User: The target is an opioid growth factor receptor (OGFr) conserved domain-containing protein from Pirellulaceae, possibly just one domain of it.

Target sequence: MTSRVVDFYCHEGTDAQGRTVLDMIAMTDSELESHHDIIQWMFPLHETSSVNPDCPLVDEHSAHVLRENIDARQRMHEMITRFGRFLGFELEEEGQFIPDPSLESNRENWHSPMNHNHLRITRVIRSMRLFGFEKEAQAFFDAVSKSAIESQCATERTLAYWKQALEDPVFASIR

Starting minibinder, 70 residues: SEEYREILKKAIEDNPNISIESAIAILKSYIPHFGNSNELVKIIEEKHPEVFKSKRFQEEFEDLLQEYPP

The two are predicted to dock like this:
């Protein structure tokens, strides 16, 4: 019996709305911004969400499966790439997130105070680490932190949450 | 429900001088049910720029967002 997150990432299972991982990778910027029930499927955690209580959960066993499955790794890499572009960054082959000059409006979309995407960034960092993308999680944190500091869009508290997401033990964040 | 969502949105849109306390109370009702606070934040920014810009509102709203992460 496979978990919902393994079905979704490894075997093209669907979320509660019938959408696959490939459907979510193909979403437009407008869809990524407006849909609040997708981030928990795109970047799953081991914790429930009050916003989407039907979200899939990653336990230690499913994390191991996701880290070893070639399709899940490719799909998470594509998901990271897609969300990076939504935030205004290109993921380079070396694993760095570089601001794309043609995506300035994408950066502006989350460069405002109290933007809900700031909390999505926390989730994305944590989920990347659950999937074993430690190098990319560091690069993503570096890019979004630098961008947020330069634009002055994020509080010190928000920046601290992003750093916690990068540094805390992957399964010990639940209190 | 969609009707409740619209009631909360109109409570901000139709109030010419919403207080910080009232704005936060409406956000507390909205966020746990509907998730995407940016929609309501845009309405507050457009209709009530002085509330949106206040340090007190921003601090209280950030605390609220952290209580209900996505």
């Amino acid at each position: 019996m496979t978990s919902r997150v393994v079905d979704f990432y490894c075997h093209e299972g669907t979320d509660a709305q019938g959408r696959t991982v490939l459907d979510m990778i193909a979403m437009t910027d407008s869809e990524l911004e407006s849909h609040h029930d997708i981030i928990q499927w795109m970047f799953p955690l081991h914790e429930t969400s009050s916003v989407n209580p039907d979200c899939p959960l990653v336990d230690e066993h499913s994390a191991h499966v996701l880290r070893e499955n070639i399709d899940a790794r490719q799909r998470m890499h594509e998901m990271i790439t897609r969300f990076g572009r939504f935030l205004g960054f290109e993921l380079e082959e070396e694993g760095q997130f570089i601001p794309d000059p043609s995506l300035e409006s994408n950066r502006e979309n989350w460069h405002s105070p109290m933007n809900h995407n700031h909390l999505r960034i926390t989730r994305v960092i944590r989920s990347m680490r659950l999937f074993g993308f430690e190098k990319e999680a560091q690069a993503f944190f570096d890019a979004v932190s630098k961008s947020a500091i330069e634009s002055q869009c994020a509080t010190e508290r928000t920046l601290a949450y992003w750093k916690q997401a990068l540094e805390d033990p992957v399964f010990a964040s639940i209190r | 429900s969609e009707e409740y969502r619209e009631i909360l949105k109109k409570a901000i849109e139709d109030n010419p001088n919403i207080s910080i306390e009232s704005a936060i109370a409406i956000l507390k009702s909205y966020i746990p049910h509907f998730g995407n606070s940016n929609e309501l934040v845009k309405i507050i920014e457009e209709k009530h720029p002085e509330v949106f810009k206040s340090k007190r509102f921003q601090e209280e709203f950030e605390d609220l967002l952290q209580e209900y992460p996505p």

What is the site like?

Model: The target offers nonpolar surface at Pro113, Met114, Leu119 and Tyr161, alongside polar His116 and Thr155 and positively charged Arg123 and Arg157. The binder meets it mainly with helix 5, helped by helices 3 and 4. All structures and binding outcomes here are computer predictions, not measurements.

User: How does the first round, E59D+P70L, fare?

Model: Predicted binding is reduced. The binder's Glu59, in helix 5, has no stable contact, while its terminal Pro70 rests against target Leu119 and Arg120 and makes a backbone hydrogen bond to Arg123. The variant cannot be placed reliably, so contacts cannot show which edit is responsible.

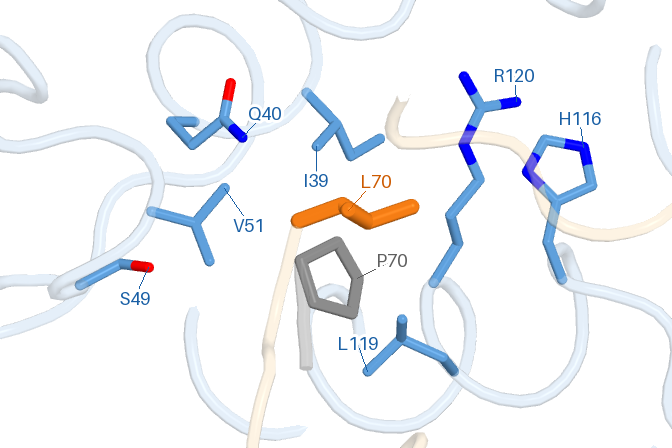
P70L near target Leu119 and Arg120, with the old side chain gray, the new one orange and target residues blue. Only one of the repeated predictions is pictured each time, with dashes for its possible hydrogen bonds; some don't hold up in repeat predictions, and the text doesn't count them.

User: What about F34R+N36E+F61L?

Model: Predicted binding is essentially unchanged, though the pose shifts. Binder position 34 trades a glancing contact with target His36 for one with Ser50, loop residue 36 leaves His36 and His116, and Leu61 covers target Met114 as Phe61 does. A new salt bridge from binder Glu59 to target Arg157 may offset the losses.

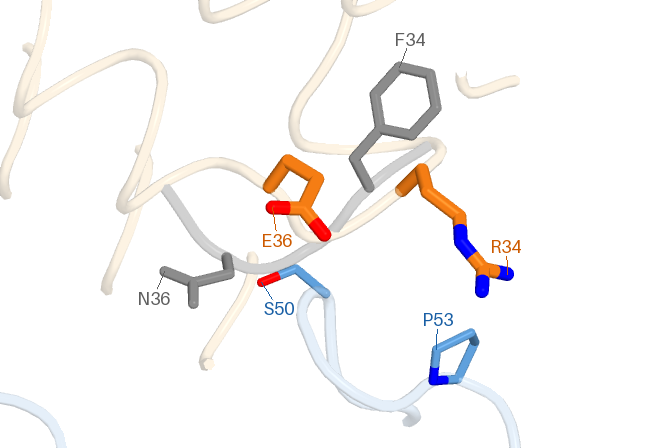
N36E and F34R near target Ser50 and Pro53, with the old binder overlaid on the new pose.

User: And P70E?

Model: Predicted affinity is lower. A charged side chain replaces the proline ring beside target Leu119 and Arg120, perhaps costing nonpolar contact, but there is no dependable pose to confirm that.

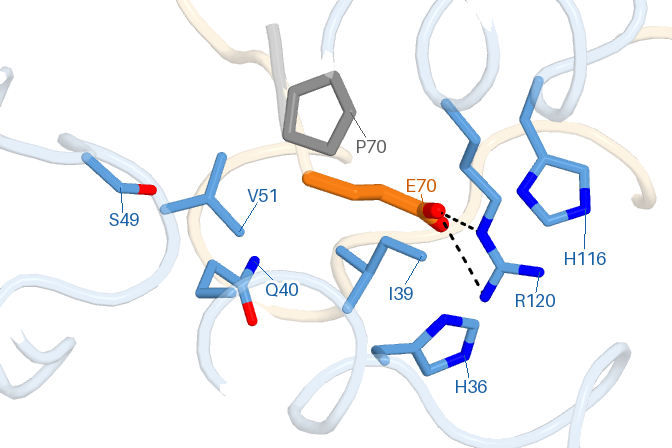
P70E with target His116 and Arg120.

User: What does N38F do?

Model: It reduces predicted binding. Asn38, in binder helix 3, hydrogen-bonds to target Glu33, Asn115 and His116. A phenyl ring cannot make those bonds, a plausible cost, although the variant's placement is uncertain.

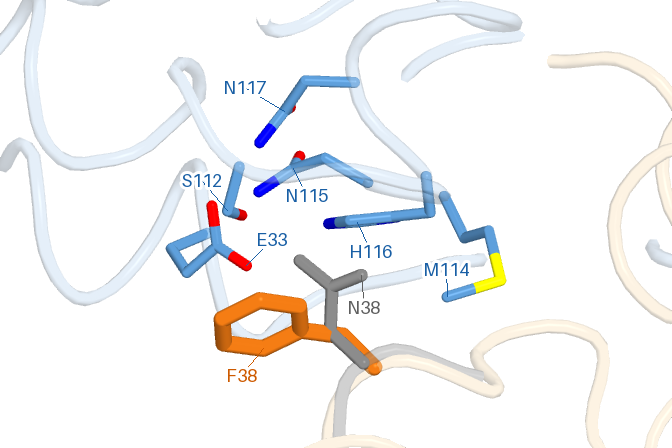
N38F overlaid on the earlier pose, near target Glu33, Asn115 and His116.

User: How about E62H?

Model: Predicted affinity comes out lower. The binder's Glu62, in helix 5, hydrogen-bonds to target Thr155 and Thr158 and lies against Arg157. Histidine's ring may fit this spot poorly, but no reliable pose emerges.

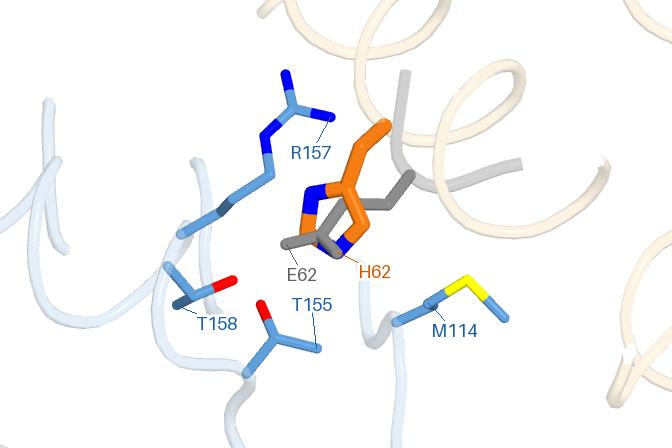
E62H beside target Thr155, Arg157 and Thr158.

User: What happens with N36D+N38D?

Model: Predicted binding is reduced, so the starting design remains the current lead. Both binder asparagines touch target His116. Aspartate has their shape but no side-chain hydrogen-bond donor, and at position 38 it might repel target Glu33. Without a trustworthy pose, that is conjecture.

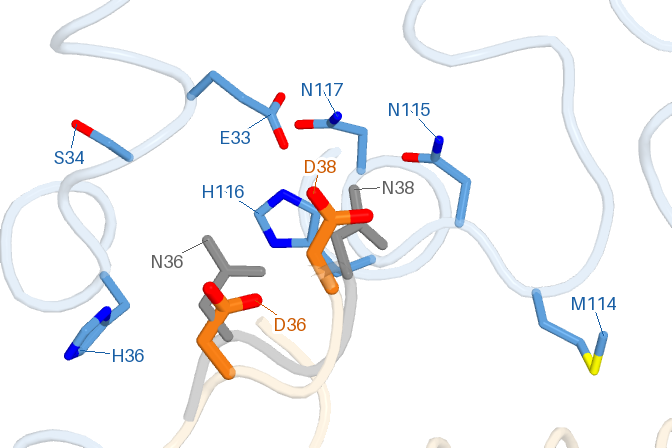
N36D and N38D overlaid on the earlier pose, near target Glu33, His36 and His116.

User: And N38F+E62I+P70L?

Model: Predicted binding is improved, and this becomes the current lead. Binder Phe38 replaces hydrogen bonds with packing against target Met114, Asn115, His116 and Leu119. Binder Ile62 gives up the bonds to the threonines and lies against target Thr155, Arg157 and Tyr161. Binder Leu70 keeps proline's contacts and adds a backbone hydrogen bond to target Ser49, while Glu59 forms a salt bridge with target Arg157.

N38F is unfavorable alone, as is P70L paired with E59D, so the nonpolar side chains may work cooperatively. E62I is not tested alone, and no single edit can take the credit.

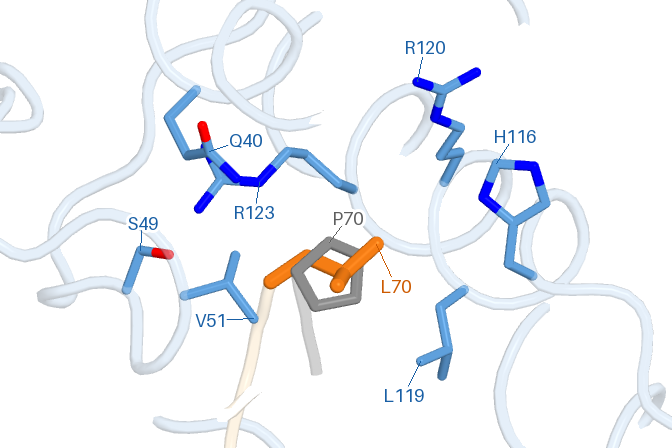
P70L among target Ser49, Leu119, Arg120 and Arg123.

User: From there, what does I62F do?

Model: It lowers predicted affinity. The ring contacts target Met114, His118 and Leu119 instead of Thr155, Arg157 and Tyr161. The binder also loses Glu59's salt bridge and Asp63's hydrogen bond to target Tyr161, suggesting that the extra bulk disturbs how helix 5 sits.

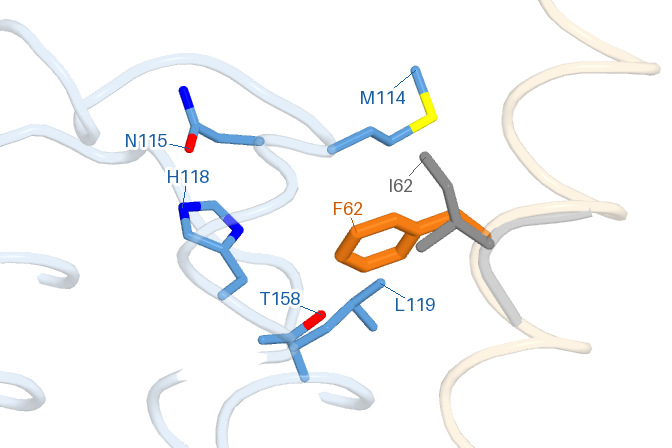
I62F near target Met114, His118 and Leu119, with the old binder overlaid on the new pose.

User: What about F38S+F52R?

Model: Predicted binding is sharply reduced, with no credible pose. In the current lead, Phe38 lies along target Met114 to His116, and Phe52, in helix 4, covers target Pro113 and Met114. Small serine and charged arginine probably cannot replace that aromatic packing, though their effects are not separated.

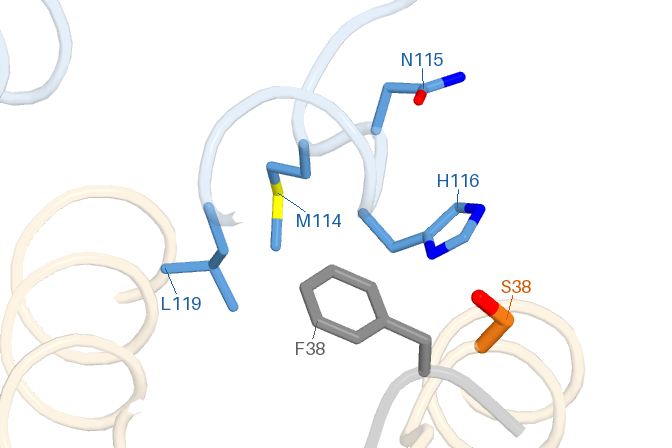
F38S with target Met114, Asn115, His116 and Leu119.

User: And D63E?

Model: Predicted affinity is lower. Glu63 keeps aspartate's salt bridge to target Arg157 and hydrogen bond to Tyr161. However, binder Glu59 loses its salt bridge, Ile62 leaves Arg157, and Phe38 leaves target Met114. One extra methylene seems enough to unsettle the surrounding contacts.

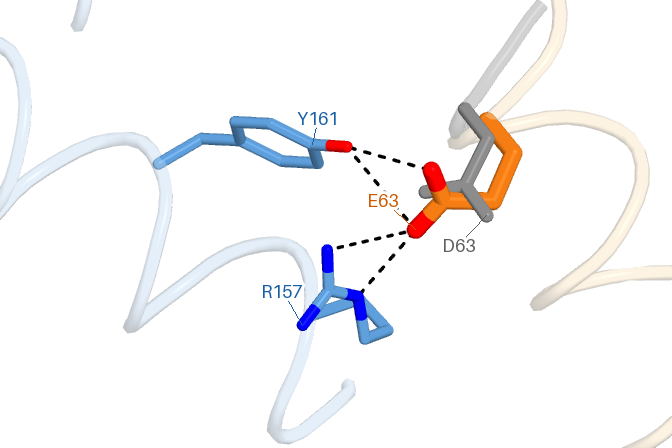
D63E beside target Arg157 and Tyr161.

User: How does V41L fare?

Model: Predicted affinity is higher, and the edit joins the current lead. Both side chains reach from helix 3 to target Met114, while binder Phe38 loses contact with Met114 and Asn115. The longer leucine may fit the methionine more snugly, but the contacts alone do not explain the gain.

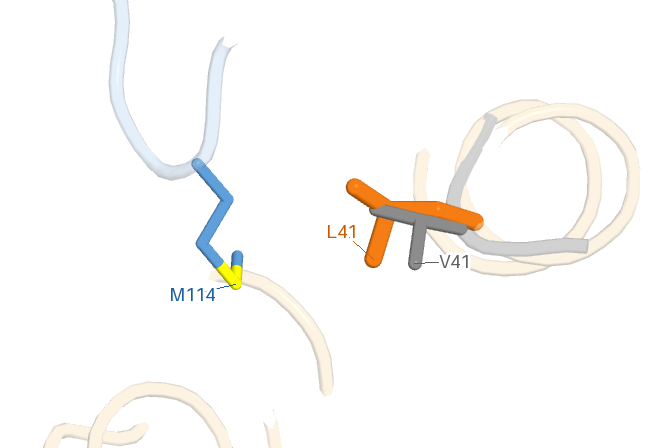
V41L next to target Met114.

User: What does P69M do?

Model: It improves predicted binding and is carried forward. At the end of binder helix 5, Pro69 offers a backbone hydrogen bond to target Ser50, whereas Met69 lays its flexible, nonpolar side chain against target Val51. That may outweigh what is lost, including binder Phe38's contact with target Leu119 and Leu70's bond to target Ser49. Binder Gln58 and Ile62 also gain contacts, with target Thr155 and Met114 respectively.

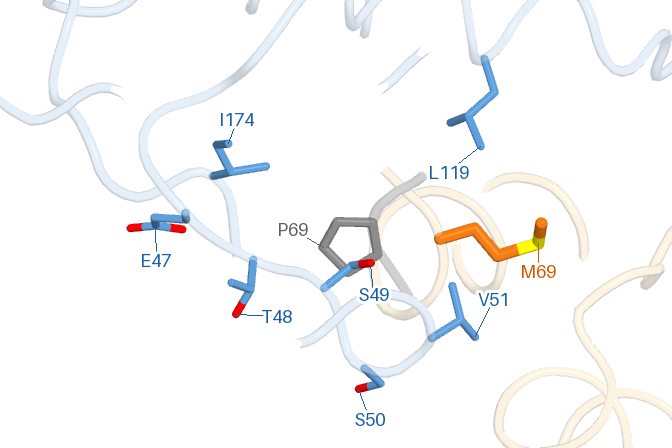
P69M near target Ser49, Ser50 and Val51.

User: And P32V+Q66H?

Model: Predicted binding is improved, and both edits enter the current lead. In helix 2, Pro32 only grazes target Val51, and Val32 has no lasting contact. In helix 5, His66 keeps glutamine's contact with target Tyr161 and loses a backbone bond to Arg175, but adds packing against Leu119 and Thr122 and a hydrogen bond to Thr122. A ring that both packs and bonds is the likelier contributor, though it is not isolated.

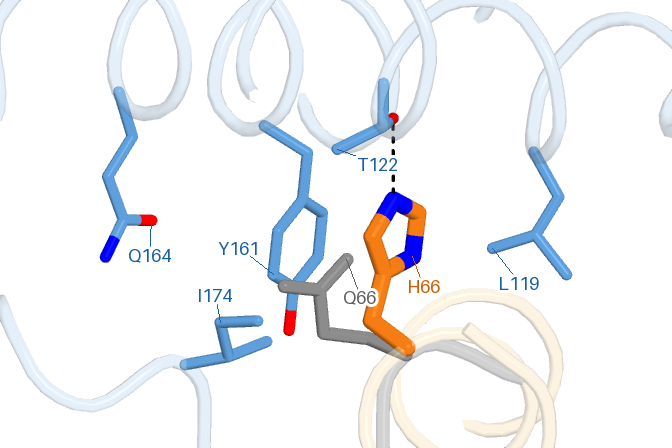
Q66H among target Leu119, Thr122 and Tyr161.

User: What about S19T+V32L+E59D?

Model: Predicted binding stays about the same, so these are not kept. Binder loop position 19 makes no stable contact either way, and Leu32 just brushes target Ser50 and Val51. Asp59 still touches target Arg157, but without the salt bridge.

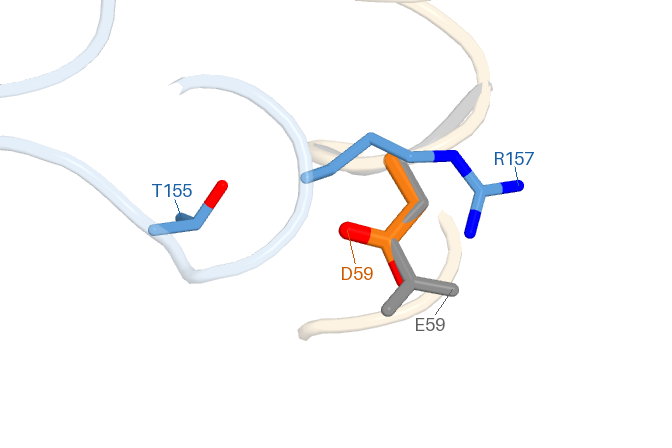
E59D with target Thr155 and Arg157.

User: And E59D alone?

Model: Predicted binding is again effectively unchanged, and Glu59 stays. The shorter acid keeps the packing against target Arg157 and drops the salt bridge. That bridge appears dispensable, perhaps because binder Asp63 also pairs with this arginine.

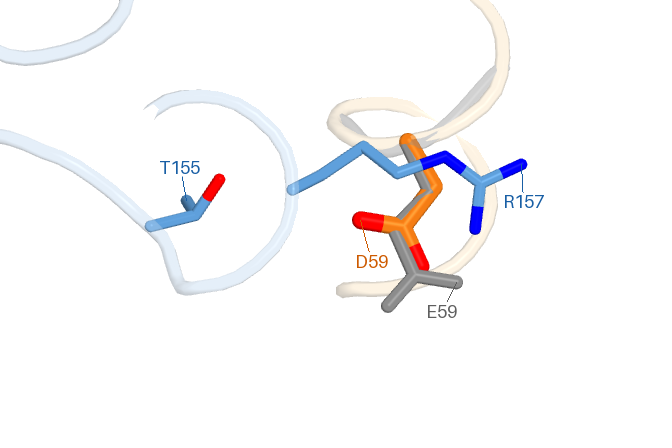
E59D beside target Thr155 and Arg157.

User: What happens with D63Y?

Model: Predicted affinity is much lower. Tyrosine only skims target Arg157 and Tyr161, losing aspartate's salt bridge and hydrogen bond. Backbone bonds from binder Tyr68 and Met69 to target Ser50 and Ser49 also disappear. Together with D63E, this suggests that both charge and short length matter here.

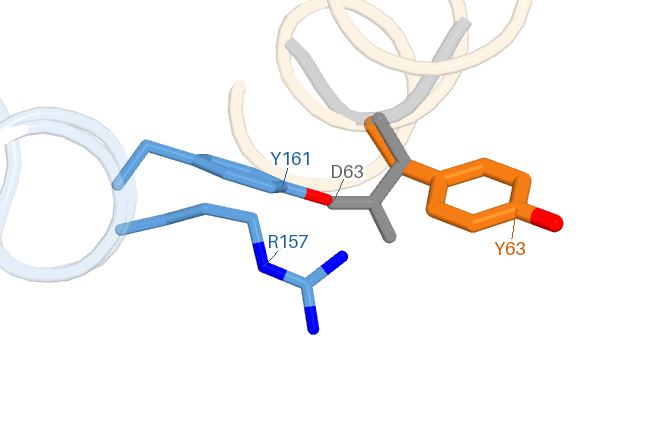
D63Y near target Arg157 and Tyr161.

User: How about S22E?

Model: It leaves predicted binding about level and is not kept. Neither serine nor glutamate at this helix 2 position engages the target, which probably explains the indifference.

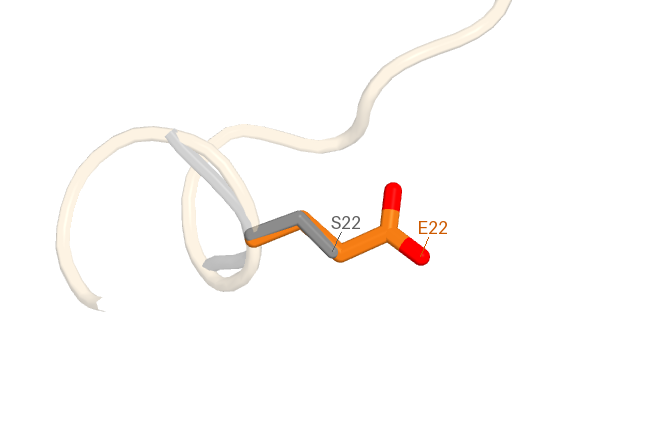
S22E, with no target residue close enough to draw.

User: And F34R+E50K+E59D?

Model: Predicted binding is practically unchanged, so the current lead stands. Binder Arg34 adds only faint contact with target Ser50, Val51 and Pro53, and position 50, in binder helix 4, has no steady partner with either charge. Asp59 again lacks the salt bridge, and binder Gln58 leaves target Thr155, at no evident net cost.

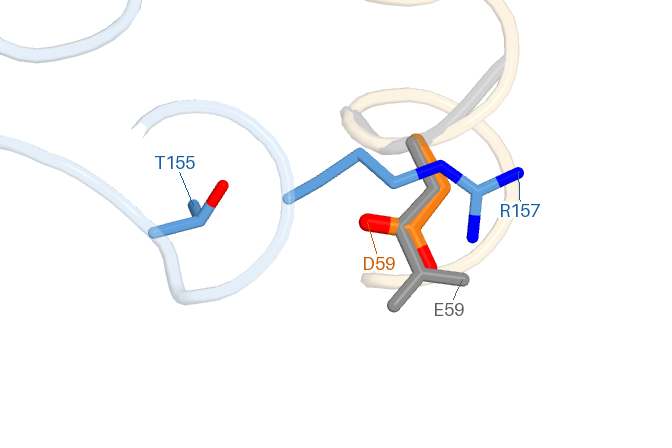
E59D near target Thr155 and Arg157.

User: Which design is best overall?

Model: The one from round 13, carrying P32V+N38F+V41L+E62I+Q66H+P69M+P70L. Its predicted binding is greatly improved over the start, and its interface is modelled with confidence.

Final sequence: SEEYREILKKAIEDNPNISIESAIAILKSYIVHFGNSFELLKIIEEKHPEVFKSKRFQEEFIDLLHEYML

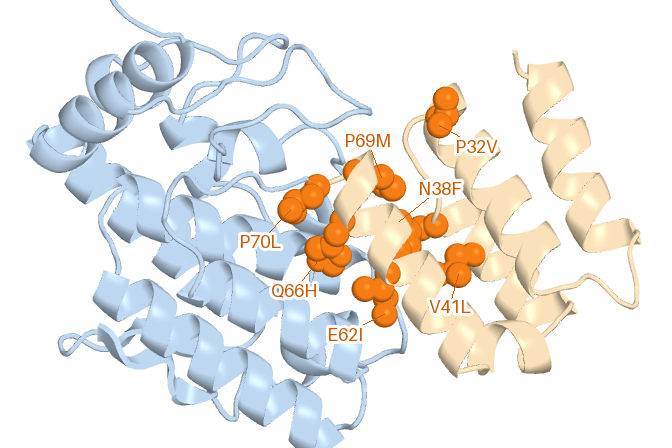
The final complex, with the target pale blue, the binder pale orange and side chains that differ from the start as orange spheres.

User: What does this target want from a binder?

Model: The predictions favor nonpolar cover for target Met114, supplied by binder Leu41, Phe52, Phe57 and Phe61, with Phe38 against target His116. Phe38 is favored only as part of the combination with Ile62 and Leu70.

Along helix 5, they favor a compact, branched hydrophobe at 62 and a short acid at 63, both facing target Arg157 and Tyr161, and probably histidine at 66 against target Leu119 and Thr122. At the binder's end, they favor nonpolar Met69 on target Val51 and Leu70 among target Leu45, Leu119 and Ile174, with backbone hydrogen bonds to the target loop from Ser49 to Val51.

They argue against histidine or phenylalanine at binder position 62, glutamate or tyrosine at 63, glutamate at 70, and making 38 and 52 polar together. The edits tried at 19, 22, 34 and 50, and shortening the acid at 59 on its own, make little predicted difference.